# Reshaping a minibinder against a Burkholderiaceae glycosyl transferase

The target was a glycosyl transferase from Burkholderiaceae, or possibly one domain of it. The site lay near its N-terminus, where helices and adjoining loops presented a mix of aromatic, aliphatic and positively charged side chains.

Target sequence: MHDASNRWFGRLKFLMPDHVFLAVSHRRKIGRFPKFGNPETFNELILDRCLHPNPRWSKLADKLAVRDYVRDRIGEKYLIPLIAAPDVFTQEIFNSLPASFVMKANHGSAFVEIVWDKSKRSFDELRAIADRWLGTDYYRQGRERHYRAIKPRILFETLLVDSSGKVPPDFKMNMFGNTADGPIIYTGVVQDRFGNERIDLYDAQWCTLDLELGEFPGSGLPPPPPPNWEEAIRVATRLAEGLGYVRVDLYVFDDKIYFGELTFTPGGGIFPFSPDRYDYEWGRLFKAMMN

The starting design, a helical minibinder of 81 residues: MEEELREMAKEKIDMLENSGYDDEKTKAIIEMFKAYLNGSSEFSRHAKMVFGDEWDEIVEEYGEPAAKVVIMKFMYRMATN

The two are predicted to dock like this:
């Protein structure tokens, strides 16, 4: 009996309506069922977005199509150079790639393969990864409906390396709009590369928040603000204009800024807040942008 | 375990009835939970509406009484695990 429910779990899970799937996922991760009829918390508002997406979000969340939006809003210099975006990833495409690059898929989160040295990788290996990504229905994983319309594609970007020889830090900027007292921005910076990932959260003035988001504790040793932090705020503000709440991901390093992605449904609406009151506070900020 | 399954069913009925969703599949899920709680023979009809051919396959492999438990444990696990 116990084995039977495990055996069928994957098949039965895909048969659930989106709102049932999301409600039980929220209950599992947050500890309570969401209020779909009158969403109040940040997570509940993100679930509502998953179920009722704005059609514009499909192109803006598409890591390839979004490049036109970024170019129009802030200019070409903030785009990571695109090496190739072929219709089909062939041996000839592989042969033409430089010694280092990043392979991505456009239609979901975590479809990223960093290639530091092409001579140590094979076409067959990378093609197998690409084919697995292209066959993955990202909408089905978290029921984020705006990803459903994105046609899967593979793209190759320049590998960004900072002055220390490492992949630059990723700044996940939660944009809650502008007020008479200035912009409300809460930025997560990922710390620790050894599998115990930590996220430090900062306001627009680089003051830390007493908040653990998504079960990722703070580092205890937060870095100083980057020298170009004011430019990062201006860039993210330009990208977020007219979109309501959005998370803008930027690479900020060595007096450079590059666009990463736009995310309209961060955490799929199931990122725990500790303390829980922040889920309600970010919900209030989110709702203020809807008026 | 039986008590936990019954409490989960009550919780989900309440959530779904207040969700604003009234499509056929949502109604079938609600009625399936109600049938479970009432010991009604209608469980199978509603489960078929929700799970289609997978319900038939589970019934063929285990029989209806065990299939009912498989479904209820699945619904419980989704919300707790």
């Amino acid at each position: 009996m116990h084995d039977a429910s495990n055996r069928w779990f994957g098949r039965l899970k895909f048969l659930m309506p989106d709102h049932v799937f999301l409600a039980v996922s929220h209950r599992r991760k947050i500890g309570r069922f969401p209020k779909f009829g009158n969403p109040e918390t940040f997570n509940e508002l993100i679930l509502d977005r998953c179920l009722h997406p704005n059609p514009r979000w499909s192109k803006l969340a598409d890591k390839l199509a979004v490049r036109d939006y970024v170019r129009d809003r802030i200019g070409e210099k903030y785009l990571i150079p695109l090496i190739a975006a072929p219709d089909v990833f062939t041996q000839e495409i592989f042969n033409s790639l430089p010694a280092s690059f990043v392979m991505k898929a456009n239609h979901g989160s975590a479809f990223v393969e960093i290639v530091w040295d092409k001579s140590k990788r094979s076409f067959d290996e990378l093609r197998a990864i690409a084919d697995r990504w292209l066959g993955t229905d990202y909408y089905r994983q978290g029921r984020e409906r705006h990803y459903r319309a994105i046609k899967p594609r593979i793209l190759f970007e320049t590998l960004l390396v900072d002055s220390s020889g490492k992949v630059p830090p990723d700044f996940k900027m939660n944009m809650f709009g502008n007020t008479a007292d200035g912009p409300i921005i809460y930025t997560g910076v990922v710390q620790d590369r050894f599998g115990n990932e930590r996220i430090d959260l900062y306001d627009a003035q680089w003051c830390t928040l007493d908040l653990e988001l998504g079960e990722f504790p703070g580092s205890g040793l937060p870095p100083p603000p980057p020298p170009n932090w004011e430019e990062a705020i201006r860039v993210a503000t330009r990208l977020a204009e007219g979109l309501g709440y959005v998370r803008v991901d930027l690479y900020v390093f060595d007096d450079k800024i590059y666009f990463g992605e736009l995310t309209f449904t961060p955490g799929g609406g199931i990122f725990p807040f500790s303390p829980d009151r922040y889920d309600y506070e970010w919900g209030r900020l989110f709702k203020a942008m809807m008026n | 375990m039986e008590e936990e399954l019954r409490e989960m069913a009550k919780e989900k009925i309440d959530m779904l009835e207040n969700s604003g969703y009234d499509d056929e599949k949502t109604k079938a899920i609600i009625e399936m939970f109600k049938a479970y709680l009432n010991g009604s023979s209608e469980f199978s009809r509603h489960a078929k509406m929700v799970f289609g051919d997978e319900w038939d396959e589970i019934v063929e492999e285990y029989g209806e009484p065990a299939a009912k438990v498989v479904i209820m444990k699945f619904m419980y696990r989704m919300a707790t695990n």

All structures and binding outcomes here were predicted by computer, and none came from an assay. Each round made one or more swaps in the template, meaning the best design up to that point, and the variant was compared with that template.

## Helix 1 and the target's Phe33

Round 1 changed Met8 to Leu in the binder's helix 1. The methionine had made no lasting contact with the target.

The variant outperformed the starting design in silico and became the template. Leu8 rested against the target's Phe33, while elsewhere binder Ile29 reached target Val20 and binder Met78 reached target Lys13. Leucine is branched and less flexible than methionine, so it probably settled more readily against the aromatic ring.

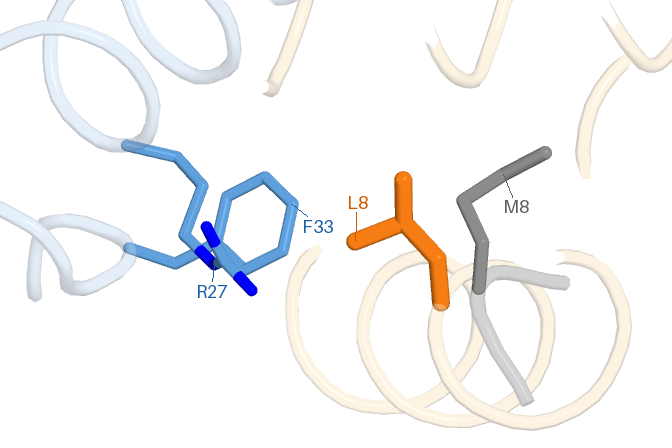
Met8 to Leu beside target Arg27 and Phe33, with the old side chain in gray, the new one in orange and target residues in blue. The close-ups each come from a single predicted structure, whose polar contacts are dashed; only those that persist from model to model count as bonds in the text.

## Along the target's N-terminal helix

In round 2, the swap was Val50 to Arg in binder helix 3, where the valine had only grazed the target's Leu15 and Met16.

In silico, this design underperformed by a wide margin and was dropped. No reliable bound arrangement was predicted, so there were no new contacts to interpret. A long, charged side chain may have been hard to accommodate beside those hydrophobic residues.

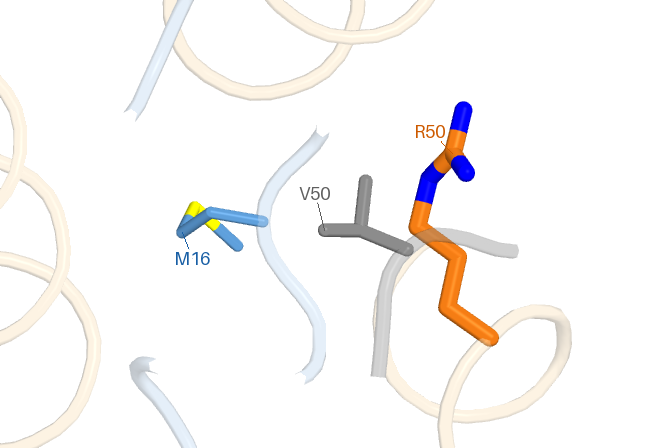
Val50 to Arg near target Met16, with the variant superimposed on the earlier design's pose.

Round 3 tried Ile58 to Met in binder helix 4. The isoleucine had leaned on the target's Trp8 and Leu12.

The result was about level with the template, which stayed in place. Met58 kept the contact with Trp8 but not Leu12, and binder Glu54 stopped packing against target Arg11. The interface apparently tolerated these losses.

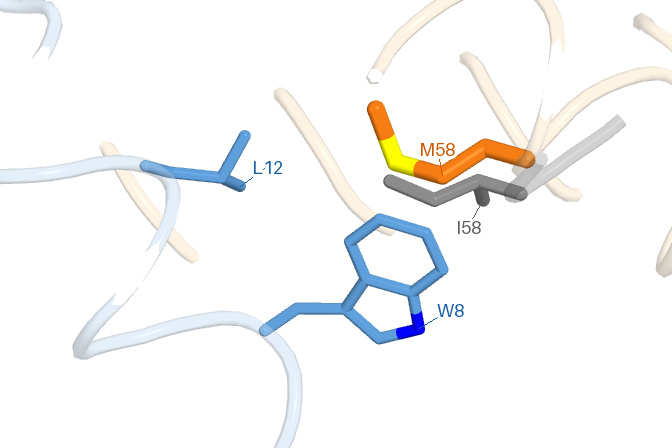
Ile58 to Met, shown with target Trp8 and Leu12.

Round 4 combined Phe74 to Leu and Met78 to Ala in binder helix 5. The phenylalanine had touched the target's Phe9, Leu12, Lys13 and Met16. The methionine had lain against target Phe9, Lys13, Phe21 and Val24, with its backbone hydrogen-bonded to target Arg28.

Together the swaps outperformed the template in silico, and both were carried forward. Leu74 sat against target Trp8 and Phe9, while Ala78 kept the Phe9 contact and the backbone bond to Arg28. Binder Met75 lost touch with target Met16. Smaller side chains may have let the helix seat more comfortably despite reaching less of the target, although neither swap could be credited alone.

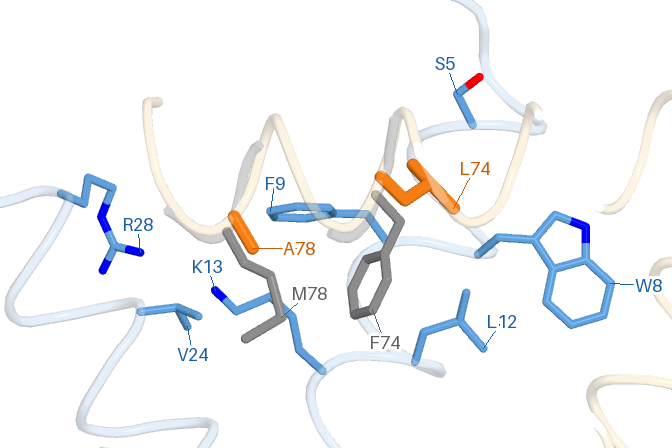
Phe74 to Leu and Met78 to Ala among target Ser5, Trp8, Phe9, Leu12, Lys13, Val24 and Arg28.

## The target helix from His19 to Arg28

Round 5 changed Glu11 to Trp in binder helix 1. The glutamate had formed a salt bridge with the target's Arg27 and rested on its Phe33.

The variant underperformed badly in silico and was set aside. Trp11 still touched Phe33, and binder Met75 regained target Met16, but the salt bridge was gone. Losing the charge pair was a likely cause, perhaps made worse by the bulk of the indole ring.

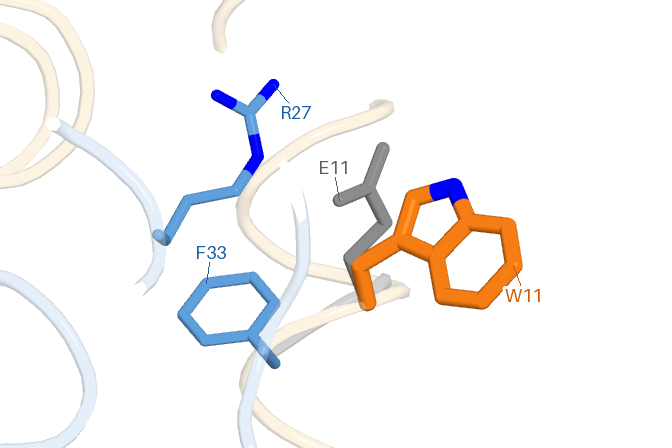
Glu11 to Trp next to target Arg27 and Phe33.

The neighbouring binder position changed in round 6, with Lys12 to Phe. The lysine had lain against the target's Phe33.

This swap outperformed the template in silico and was kept. Phe12 held on to Phe33 and also reached target Val20 and Val24. Farther away, binder Ile71 and Leu74 gained contact with target Leu12, and target Met16 traded binder Phe51 for Met75. The valines and Phe33 formed a hydrophobic patch, which an aromatic ring probably covered better than a flexible, charged lysine.

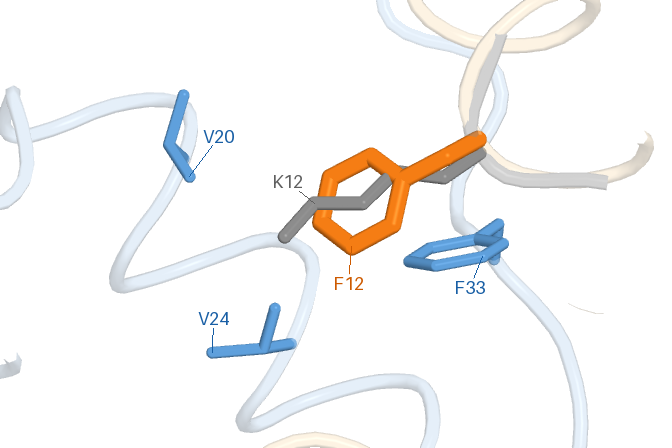
Lys12 to Phe with target Val20, Val24 and Phe33.

Round 7 made the swap Tyr21 to Leu in the binder loop after helix 1, where the tyrosine had rested against the target's His19.

The design underperformed in silico, so the tyrosine stayed. Leu21 still touched His19, and binder Ile29 picked up target Val20, but hydrogen bonds from binder Glu61 to target Trp8 and from binder Thr80 to target Arg27 disappeared. The local contacts did not explain the result, though a shorter, wholly nonpolar side chain may have been a poorer neighbour for histidine.

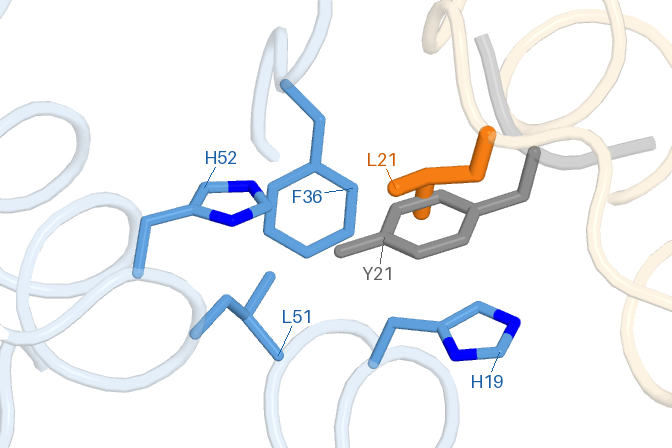
Tyr21 to Leu, shown with target His19, Phe36, Leu51 and His52.

Round 8 paired Glu11 to Ala with Ala78 to Arg in the binder. Glu11 had bridged to target Arg27 and touched Phe33, while Ala78 had met target Phe9 and Val24 and bonded through its backbone to Arg28.

In silico the pair underperformed the template, and neither swap was retained. Ala11 kept only the Phe33 contact. Arg78 hydrogen-bonded to the backbone of target Phe9 and stretched along Phe9, Lys13, Met16 and Val24, and binder Tyr62 reached target Met1. These additions seemingly failed to offset the lost bonds to Arg27 and Arg28, but the cost could not be divided between the swaps.

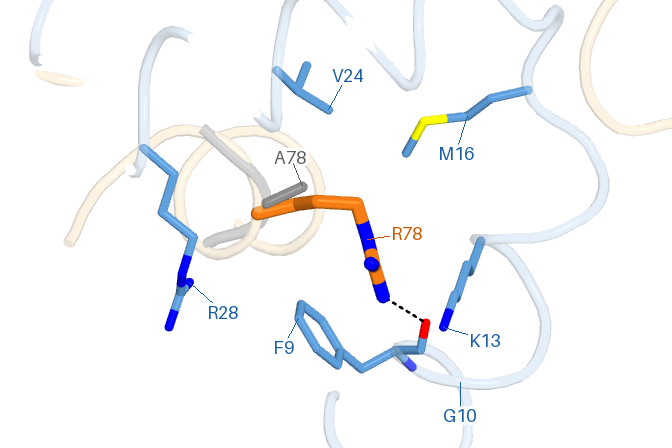
Ala78 to Arg among target Phe9, Gly10, Lys13, Met16, Val24 and Arg28.

In round 9, the only swap was Glu11 to Ile, again replacing the binder's partner for target Arg27 and Phe33.

The template stood, as this variant also underperformed in silico. Ile11 touched Phe33 but could form no salt bridge, and target Arg27 also lost its packing with binder Leu8 and its hydrogen bond with binder Thr80. Large, small and branched replacements had now all kept the Phe33 contact in designs that fared worse, suggesting that the negative charge was what mattered.

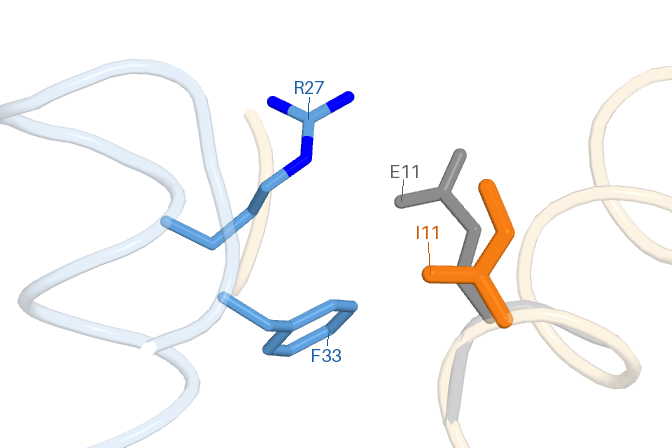
Glu11 to Ile beside target Arg27 and Phe33.

## Around the target's Asn6, Arg11 and His19

Round 10 changed Arg77 to Gln in binder helix 5. The arginine had hydrogen-bonded to the target's Asn6 and lain against its Phe9.

The variant roughly matched the template in silico and was not adopted. Gln77 kept the Phe9 contact without the hydrogen bond. That bond probably contributed little, as is common when water can satisfy the same polar groups.

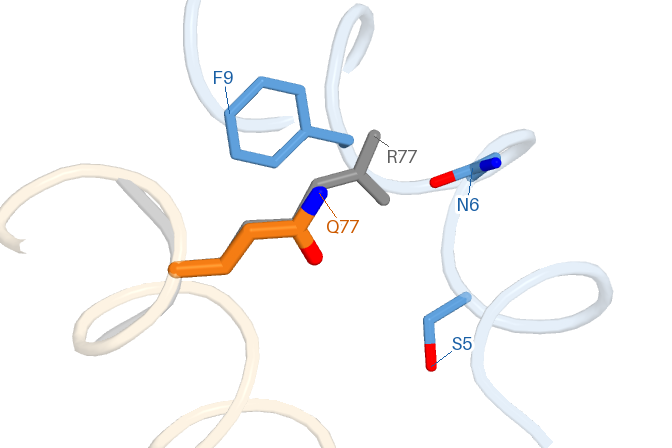
Arg77 to Gln with target Ser5, Asn6 and Phe9.

Round 11 brought Glu54 to Tyr in binder helix 4 together with Ile71 to Met in helix 5. The glutamate had touched the target's Trp8, Arg11 and Leu15 and formed a salt bridge with Arg11. The isoleucine had met target Leu12.

Computed performance hardly moved, and the template was unchanged. Tyr54 covered target Trp8, Arg11, Leu12 and Leu15 and hydrogen-bonded to the Trp8 backbone, whereas Met71 merely brushed Leu12. Among other shifts, a hydrogen bond to target Trp8 passed from binder Glu61 to Tyr62, and binder Ile58 lost target Leu12. Gains and losses may have cancelled out.

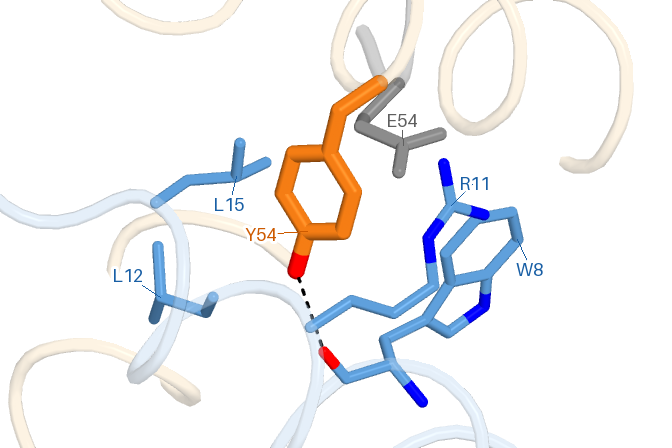
Glu54 to Tyr against target Trp8, Arg11, Leu12 and Leu15.

The swap in round 12 was Asp23 to Asn, at a binder loop position that had only glancing contact with the target's His19.

It made no clear difference in silico, so the aspartate remained. Asn23 was just as marginal to His19, although binder Tyr21 gained contact with target Phe36. The charge at such a peripheral position seemed unimportant.

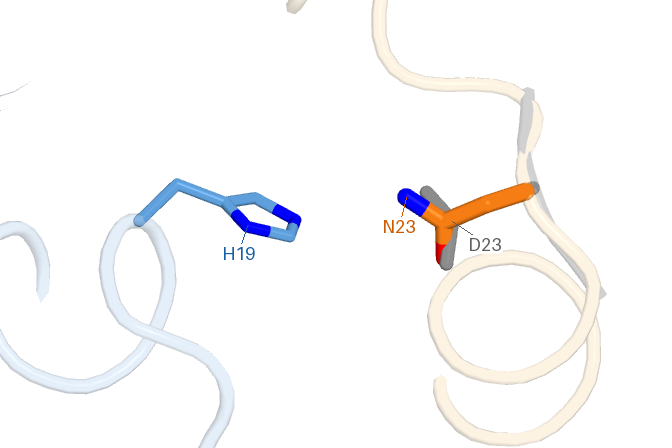
Asp23 to Asn near target His19.

Round 13 combined the binder swaps Leu16 to Ile and Glu54 to Asp. The leucine, in helix 1, had skimmed target His19 and Val20. The glutamate had paired with target Arg11 while touching Trp8 and Leu15.

This design performed on a par with the template and was not carried forward. Ile16 skimmed only His19, and the shorter Asp54 kept Trp8 and the salt bridge but no longer reached Leu15. Binder Glu57 lost its own bridge to target Arg11, binder Phe12 lost target Val24, and target Leu12 traded binder Ile58 for Met75. Both swaps preserved side-chain character, which may explain the tolerance.

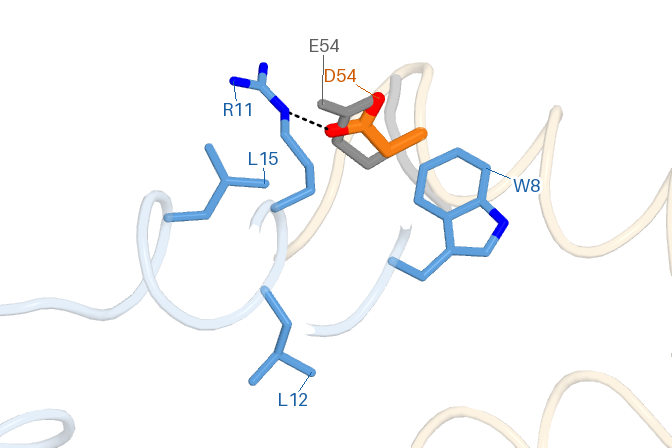
Glu54 to Asp with target Trp8, Arg11, Leu12 and Leu15.

Round 14 tried Glu54 to Gln alone, removing the charge from the binder residue that had bridged to target Arg11 while keeping its approximate shape.

In silico, variant and template came out about even, and the glutamate was retained. Gln54 lay against target Trp8, Arg11 and Leu15 without the salt bridge. Unlike the bridge from binder Glu11, this one appeared dispensable, possibly because binder Glu57 also paired with Arg11.

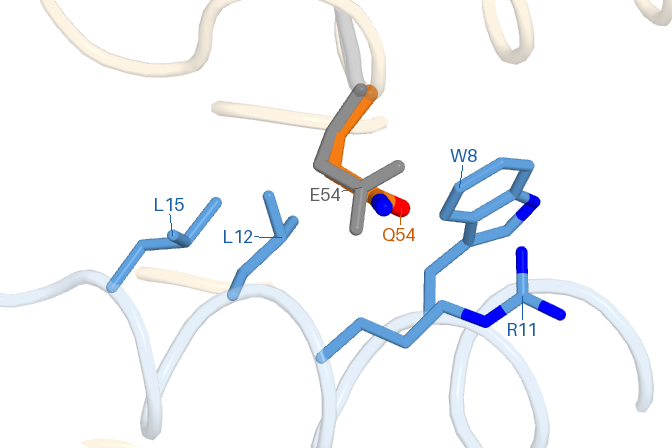
Glu54 to Gln beside target Trp8, Arg11, Leu12 and Leu15.

Round 15 changed Tyr21 to Arg in the binder loop, replacing the ring that had rested on the target's His19.

The variant neither outperformed nor underperformed the template appreciably in silico, so the tyrosine stayed. Arg21 lay against His19 and also hydrogen-bonded to it. Taken with the leucine result, this suggested that the position suited a long side chain with a polar end, aromatic or not.

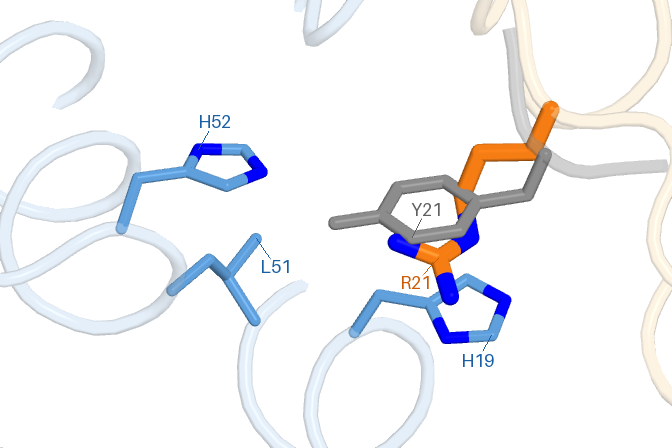
Tyr21 to Arg, shown with target His19, Leu51 and His52.

## The interface as a whole

The best design was the template established in round 6, carrying Met8 to Leu, Lys12 to Phe, Phe74 to Leu and Met78 to Ala. It far outperformed the starting design in silico, and its interface was predicted with confidence.

Final sequence: MEEELRELAKEFIDMLENSGYDDEKTKAIIEMFKAYLNGSSEFSRHAKMVFGDEWDEIVEEYGEPAAKVVIMKLMYRAATN

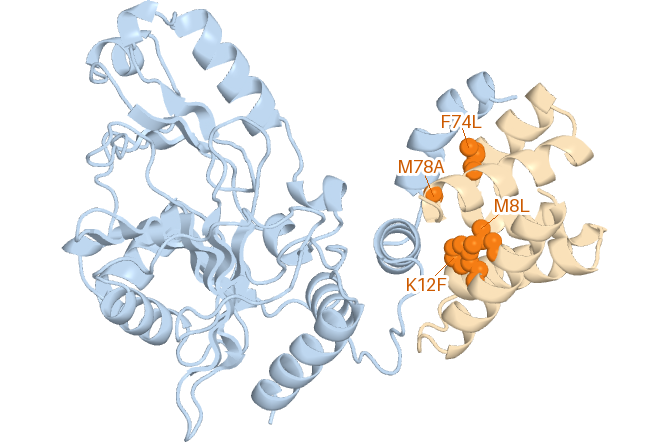
The whole final complex, with the target in pale blue, the binder in pale orange and side chains that differ from the start as orange spheres.

On binder helix 1, the predictions favored leucine at position 8 against target Phe33, phenylalanine at 12 across target Val20, Val24 and Phe33, and glutamate at 11 to pair with target Arg27. On helix 5, they favored the smaller combination of Leu74 and Ala78 over target Phe9, with the backbone bond to target Arg28 intact. Beside target His19, binder position 21 did about equally well with tyrosine or arginine.

Binder helix 4 covered target Trp8 and Arg11 but accepted several substitutions at positions 54 and 58 without clear gain or loss, as did binder positions 23 and 77 elsewhere. The changes to avoid, by these predictions, were nonpolar replacements for binder Glu11, leucine at position 21, and arginine at position 50 beside the target's hydrophobic Leu15 and Met16.